# Designing a minibinder for a CENP-V/GFA domain protein

The target is a bacterial CENP-V/GFA domain-containing protein, and the sequence used here may be one domain of it.

Target sequence: MLPHQPRHLLRWLSFNVRRMASAIEGGCLCGGVRYRLHVRPKQGSDCHCEDCRRASAAPYVTWCSVPSKAIEVLSGELRRVSYADRLRSFASCCGTPLFIQDEVSSEWIDVTVASLDDPKTFPPEVAIWTEDKLPWVKLDPSRRAFRRSRDENA

The starting design is a minibinder of 85 residues: MIEVLEVNPFYNKIEDEVIIYVKFKDEDGNILEGLQGVDESQLKEENVIVEFQPYDPDSLIPVGKPVKIKLSEEDSKEAKELIKQ

The predicted pose of the binder on its target:
Amino acid sequence: MLPHQPRHLLRWLSFNVRRMASAIEGGCLCGGVRYRLHVRPKQGSDCHCEDCRRASAAPYVTWCSVPSKAIEVLSGELRRVSYADRLRSFASCCGTPLFIQDEVSSEWIDVTVASLDDPKTFPPEVAIWTEDKLPWVKLDPSRRAFRRSRDENA
Amino acid sequence: MIEVLEVNPFYNKIEDEVIIYVKFKDEDGNILEGLQGVDESQLKEENVIVEFQPYDPDSLIPVGKPVKIKLSEEDSKEAKELIKQ
């Protein structure tokens, strides 16, 4: 590759091997916010609730979950909004919705799958809050659907 | 005897604390991970010691008993610098 190999190429190769082994990353629309998940997220849900629809301007949002300790914001700033006992984090630069967590109990945080670099790896396991589902959205019949949260049986 | 494979201190803006990520191999050869927040009192020691609950990296299910790991001087210095932000 070139008569001399600059240090950044060698660091690039070393860095990429480690990232392929351990790191999952994502970011906002403009690239101003980048984040890393230090664990593999658990597959989560498609949430059809009105709050998720309005916060993302979308008919539903696909979430995955990690421990809140596992998220590292590599660059950029978050705009965090408290509403209805939830704390939502948006990219301050472009508004991309990134995270949601409970304000009181935050051991887990949900990450918008669509903001991950490889979103296809983390499909939803269930649909939740289907009582708020828009009428033109079709549910996947192979996945469980809950009228509200999946914790209704607890 | 466990074998430490990777240590990565970082600042977690969500938790507003320094987190120590650890990857290690247990006595049976399983690769396990841990995430543990540290505070100023833990950072006063020359080498930072963290105690964490290991988990399986694929399932995130806790595995075994809590483990204590003593960070290298370099990793301890990095963790201390992160708290000063």

The site on the target centers on a short helix, Ser68 to Ala70, and the strand that follows it, Ile71 to Val73. Loops contribute His38, Val39, Gly76 and Glu77, and the strands also offer nonpolar surface at Pro67, Phe99 and Trp108. None of these binders has been made or assayed, so every structure and binding effect is a prediction.

Each trial makes one edit to the working design, the best binder so far.

## Around the target's short helix and the adjoining strand

Trial 1 is Glu15Tyr, in a binder loop, where the glutamate hydrogen-bonds to target Ser68 and lies against both Ser68 and Lys69. Predicted affinity falls. The tyrosine keeps the Ser68 contacts and adds a hydrogen bond to the backbone of target Ser106, but it leaves Lys69. That packing may be worth more than the added bond.

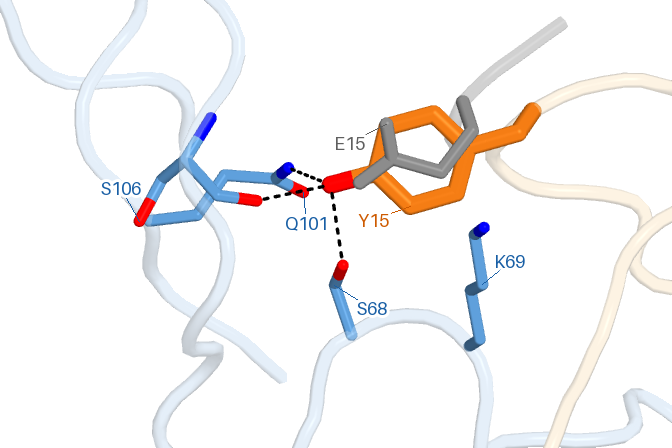
Glu15Tyr, with the old side chain in gray, the new one in orange, and target Ser68, Lys69, Gln101 and Ser106 in blue. Throughout, dashed lines are the polar contacts of just the one model drawn; only those that persist from model to model count as bonds in the text.

Trial 2, Leu35Phe, changes a leucine on the binder's third strand that rests on target Lys69 and Ala70. The result is a large predicted loss. The variant cannot be placed reliably on the target, perhaps because a rigid ring does not fit where the branched leucine sits.

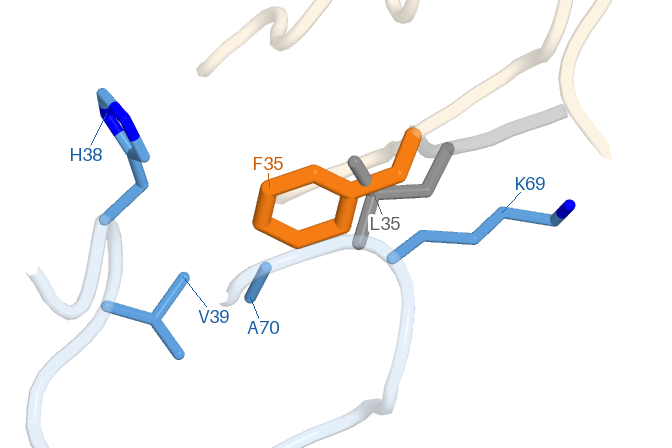
Leu35Phe, with target His38, Val39, Lys69 and Ala70.

On the binder's first strand, Phe10 lies against target His38 and Glu72, and trial 3 makes the edit Phe10Leu. This is predicted to diminish binding sharply. No dependable model of the complex emerges. Leucine is also nonpolar, so the ring's size or flatness probably matters.

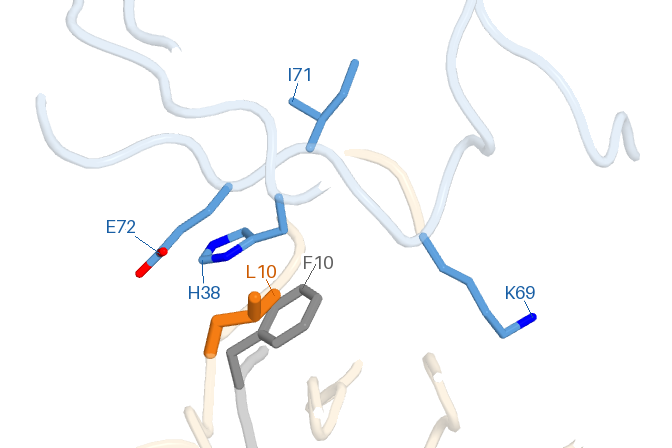
Phe10Leu, with target His38, Lys69, Ile71 and Glu72.

Trial 4, Lys13Glu, reverses a charge in a binder loop. The lysine touches target Val73, hydrogen-bonds to the backbone of Gly76 and forms a salt bridge with Glu77. Predicted affinity is essentially unchanged, and the working design keeps its lysine. The glutamate still touches Val73, though it now sits near the like charge of Glu77. The salt bridge seems to contribute little, as is common for charged pairs exposed to water.

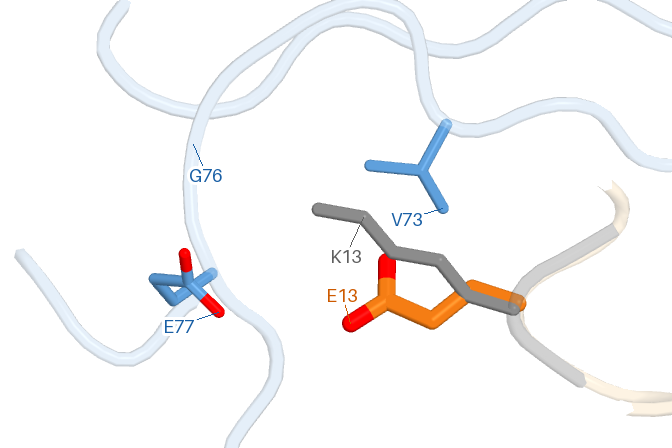
Lys13Glu, with target Val73, Gly76 and Glu77.

In trial 5, Leu35Asp puts a short acidic side chain where leucine meets target Lys69 and Ala70. The edit is computed to be strongly unfavorable, and the binder's position becomes uncertain. Although the nearby lysine is positive, much of its side chain is hydrocarbon. Aspartate likely gives up packing there and is costly to shield from water.

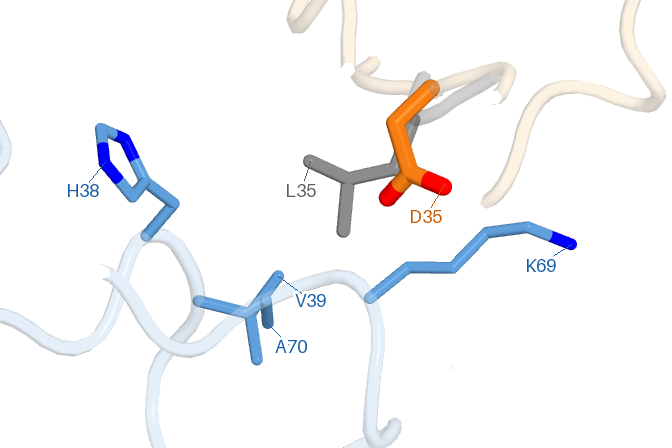
Leu35Asp laid onto the earlier design's pose, with target His38, Val39, Lys69 and Ala70.

Trial 6, Leu35Tyr, replaces the same leucine on target Lys69 and Ala70. Predicted affinity is far lower. With no trustworthy bound structure, the cause is uncertain, but the resemblance to phenylalanine suggests that aromatic rings suit this spot poorly.

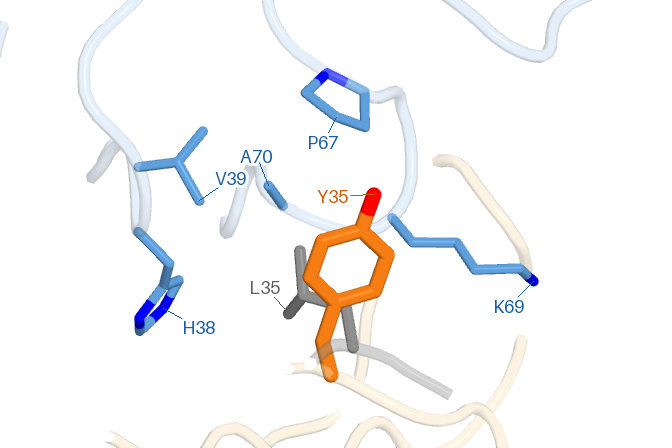
Leu35Tyr, with target His38, Val39, Pro67, Lys69 and Ala70.

Trial 7, Phe10Asn, exchanges the ring that contacts target His38 and Glu72 for a small amide. Predicted affinity falls steeply. The model finds no convincing way to seat this variant, plausibly because asparagine offers so little packing surface.

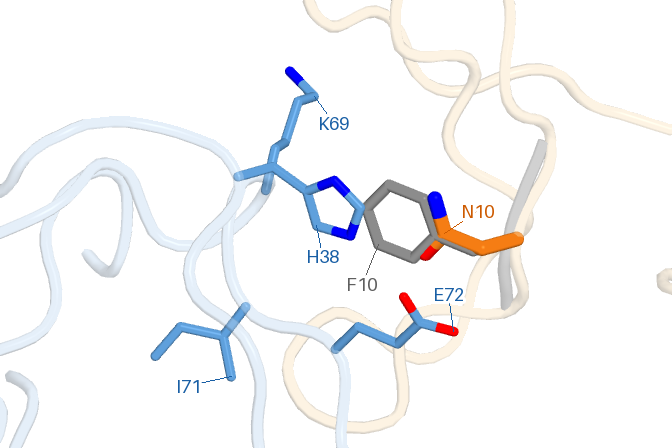
Phe10Asn superimposed on the earlier design's pose, with target His38, Lys69, Ile71 and Glu72.

Asn12, on the binder's first strand, hydrogen-bonds to the target backbone at Ser68, Lys69 and Ile71. Trial 8 makes the edit Asn12Tyr, and a large predicted loss follows. The complex is no longer well defined. A compact amide can satisfy backbone groups exposed at the end of a helix, a geometry that tyrosine probably cannot reproduce.

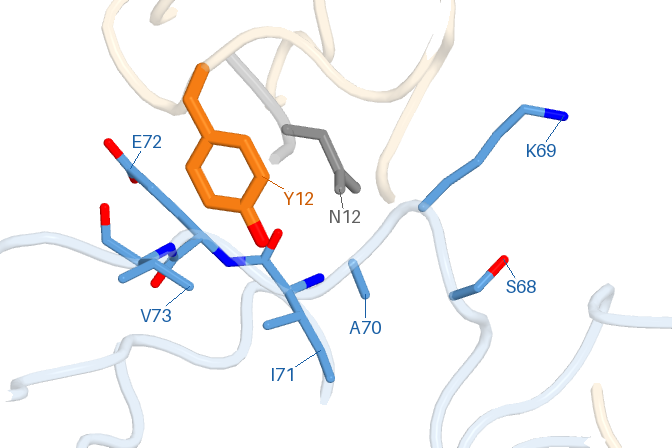
Asn12Tyr laid onto the earlier design's pose, with target Ser68 through Val73.

Trial 9 is Phe10Ile, again replacing the ring beside target His38 and Glu72. It is predicted to diminish binding greatly, and it yields no reliable placement. Like leucine, isoleucine appears unable to stand in for a broad, flat face.

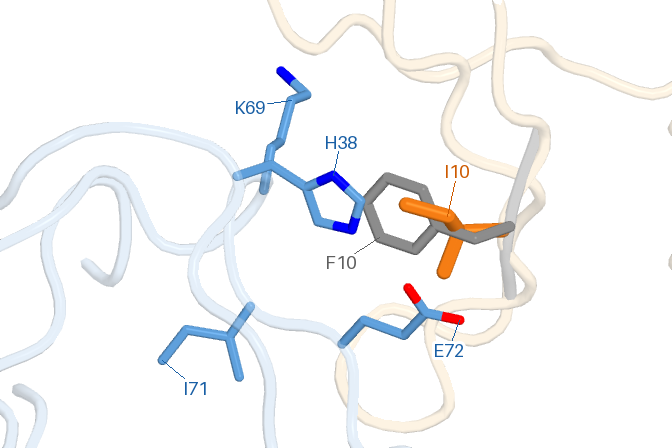
Phe10Ile superimposed on the earlier design's pose, with target His38, Lys69, Ile71 and Glu72.

Trial 10, Lys13Leu, removes the lysine that reaches target Val73, Gly76 and Glu77. Predicted affinity is lower. Leucine lies against target Val73 and Leu78, and binder Tyr21 now meets target His38, but the hydrogen bond and salt bridge are gone. Since glutamate loses those too without a clear penalty, the likelier explanation is that this position prefers a polar side chain.

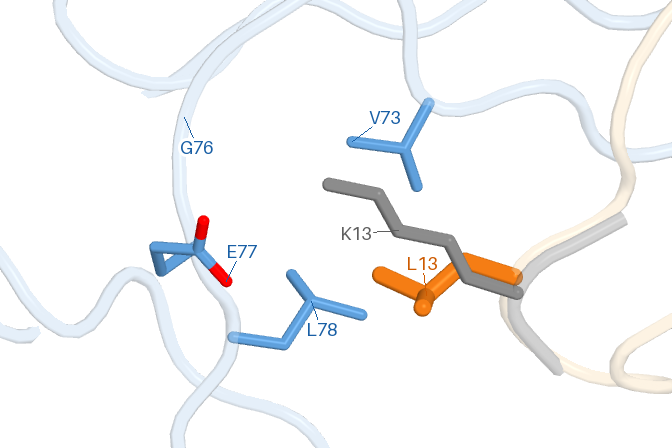
Lys13Leu, with target Val73, Gly76, Glu77 and Leu78.

In trial 11, Ile19Glu alters a residue on the binder's second strand that leans on target Lys69. The edit is computed to be highly unfavorable. No credible bound arrangement is found. As with Leu35Asp, nonpolar contact with this lysine seems more useful than an opposite charge.

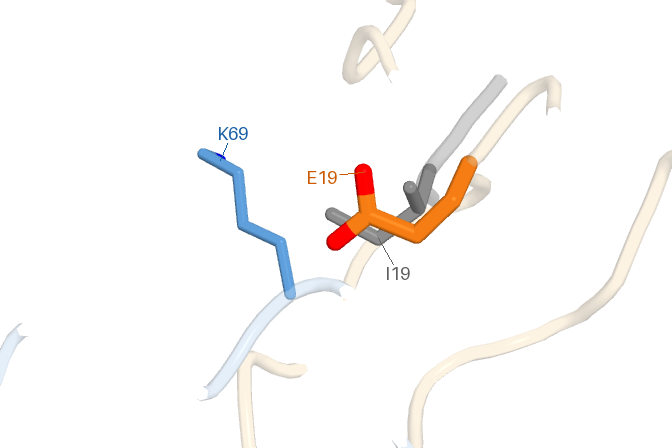
Ile19Glu, with target Lys69.

Trial 12, Glu15Leu, is made on a working design that is still the starting sequence. The glutamate touches target Ser68 and Lys69 and hydrogen-bonds to the serine. Predicted affinity rises, and Leu15 is carried forward. Leucine gives up the hydrogen bond but stays against both residues, whereas tyrosine keeps the bond and loses Lys69. Together the variants suggest that a close nonpolar fit on the helix matters more than bonding to Ser68.

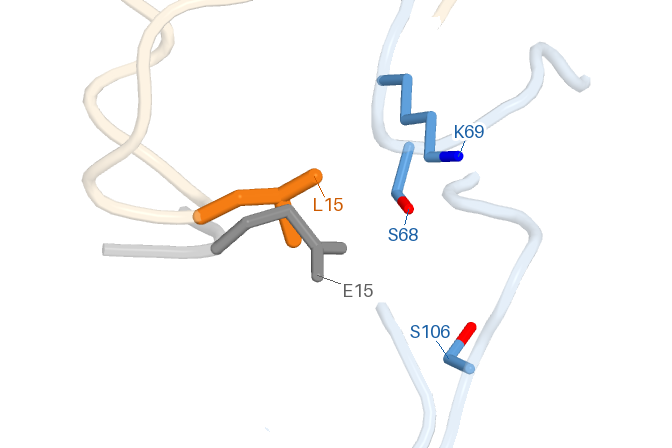
Glu15Leu, with target Ser68, Lys69 and Ser106.

In the new working design, binder Phe10 touches target Ala70 as well as His38 and Glu72. Trial 13 makes the edit Phe10His, which brings a large predicted loss. Histidine retains His38 and Glu72 but not Ala70. Elsewhere, binder Ile14 gains contact with target Ile109, and binder Gln36 hydrogen-bonds to target Lys69. These additions apparently cannot compensate for a smaller, more polar ring.

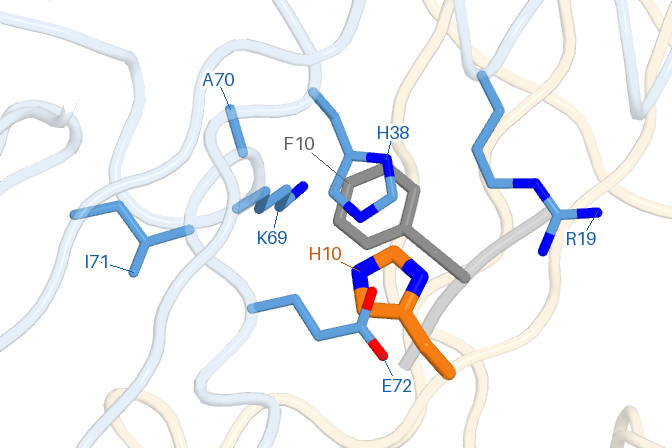
Phe10His, with target Arg19, His38 and Lys69 through Glu72.

## The binder's helix, outside the contact surface

Trial 14, Lys80Leu, changes a residue in the binder's helix that has no persistent contact with the target. The edit is predicted to boost binding, and Leu80 joins Leu15 in the working design. Leucine makes no lasting target contact either, so contacts do not explain the gain. An effect on the binder's own fold is one possibility.

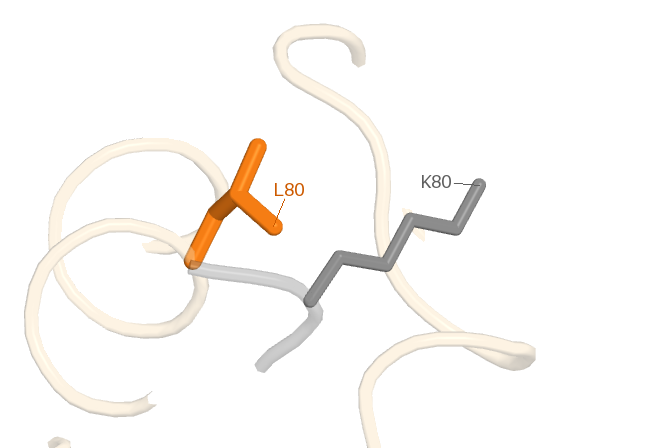
Lys80Leu, with no target residue near enough to be drawn.

## The surface around target His38 and Val39

Trial 15, Phe10Val, shortens the side chain that spans target His38, Ala70 and Glu72. Predicted affinity is much lower. Valine reaches only Glu72, and the binder shifts on the target. Binder Asn12 loses its bond to the target Lys69 backbone, while binder Asn8 and Leu35 part from target Arg19 and Pro67, respectively. Binder Ile14 gains contact with target Ile71. The spread of these changes suggests that the phenyl ring helps position the whole binder.

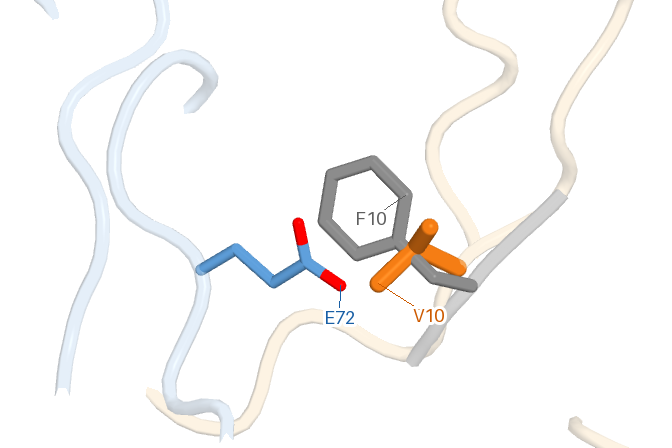
Phe10Val, with the old binder laid onto the new pose and target Glu72 drawn.

Trial 16 repeats Leu35Asp on the updated working design, where the leucine contacts target Val39, Pro67, Lys69 and Ala70. Predicted affinity again falls sharply, and the model cannot settle on a complex. This largely nonpolar patch is probably a poor home for a carboxylate, even with Leu15 and Leu80 in the binder.

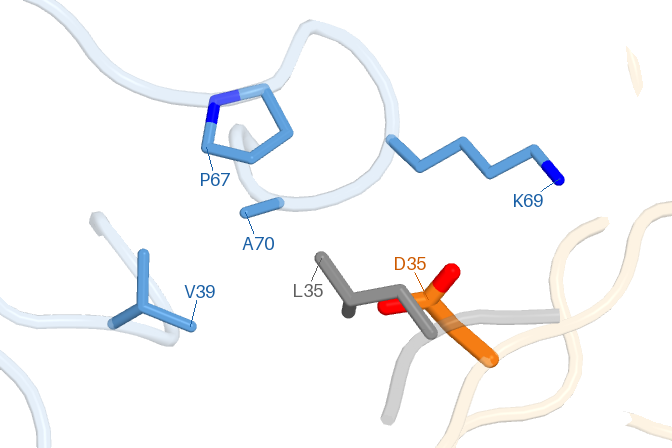
Leu35Asp, with target Val39, Pro67, Lys69 and Ala70.

Trial 17, Tyr55Phe, removes the hydroxyl from a ring on the binder's fourth strand that rests on target Val39. The edit is computed to be favorable and enters the working design. Phenylalanine keeps the Val39 contact, while target Arg19 loses its packing with binder Asn8 and its salt bridge with binder Glu78. No new contact accounts for the gain, though a less polar ring may be easier to bury against valine.

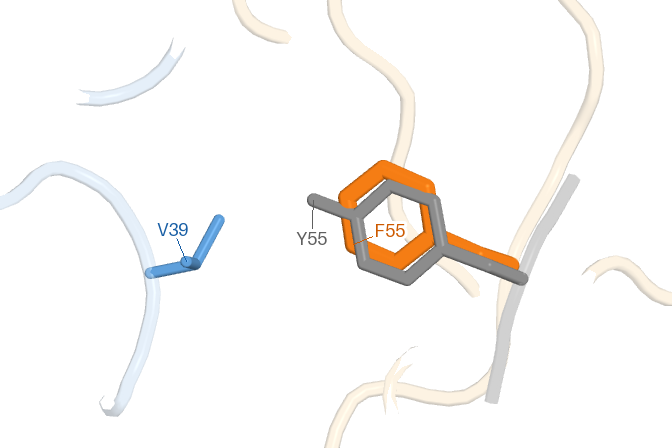
Tyr55Phe, with target Val39.

Trial 18 revisits Leu35Phe, with the leucine now lying against target Pro67, Lys69 and Ala70. The outcome is a large predicted loss. The ring keeps Lys69 and Ala70 and reaches target His38 and Val39, but leaves Pro67. Binder Ile14 gains target Ile71, while binder Phe10 loses target Ala70 and binder Tyr21 loses target His38. The larger side chain appears to make its contacts at its neighbors' expense.

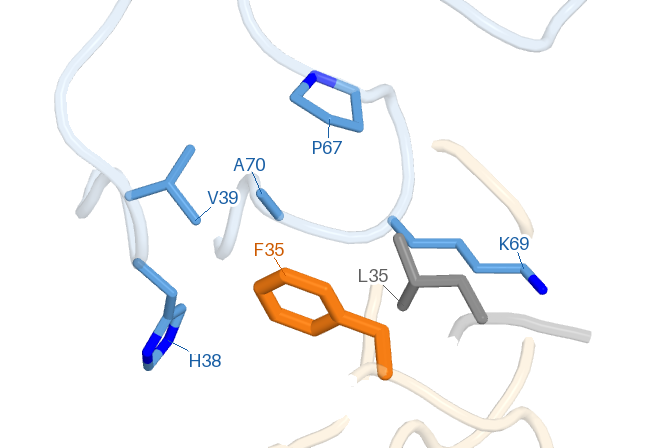
Leu35Phe, with target His38, Val39, Pro67, Lys69 and Ala70.

## The interface as a whole

The best design overall is the one from trial 17, which carries Glu15Leu, Tyr55Phe and Lys80Leu. Its predicted affinity is far higher than that of the starting design, and its interface is modelled with confidence.

Final sequence: MIEVLEVNPFYNKILDEVIIYVKFKDEDGNILEGLQGVDESQLKEENVIVEFQPFDPDSLIPVGKPVKIKLSEEDSKEALELIKQ

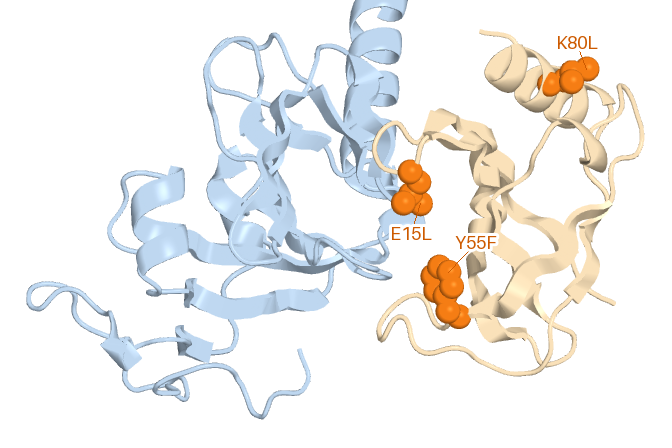
The final complex, with the target in pale blue, the binder in pale orange and the side chains that differ from the start as orange spheres.

The predictions favor a binder that surrounds the target's short helix with closely fitted side chains. Binder position 10 calls for phenylalanine against target His38, Ala70 and Glu72, and position 12 for an asparagine that bonds to the target backbone. Leucine suits binder position 35, over target Pro67, Lys69 and Ala70, and isoleucine suits position 19, against target Lys69. The evidence at positions 12 and 19 rests on one substitution each.

Around these, the predictions favor leucine at binder position 15, phenylalanine at 55 and, for reasons the contacts do not reveal, leucine at 80. Binder position 13 accepts lysine or glutamate but fares worse with leucine. Binder Ile14, Tyr21 and Leu60 also touch the target in the final model, though their preferences are untested.

The predictions argue against smaller or more polar side chains at binder position 10, aromatic rings at 35, and tyrosine at 12 or 15. They also argue against acidic residues at 19 or 35, where target Lys69 appears to serve better as a packing surface than as a charge to be paired.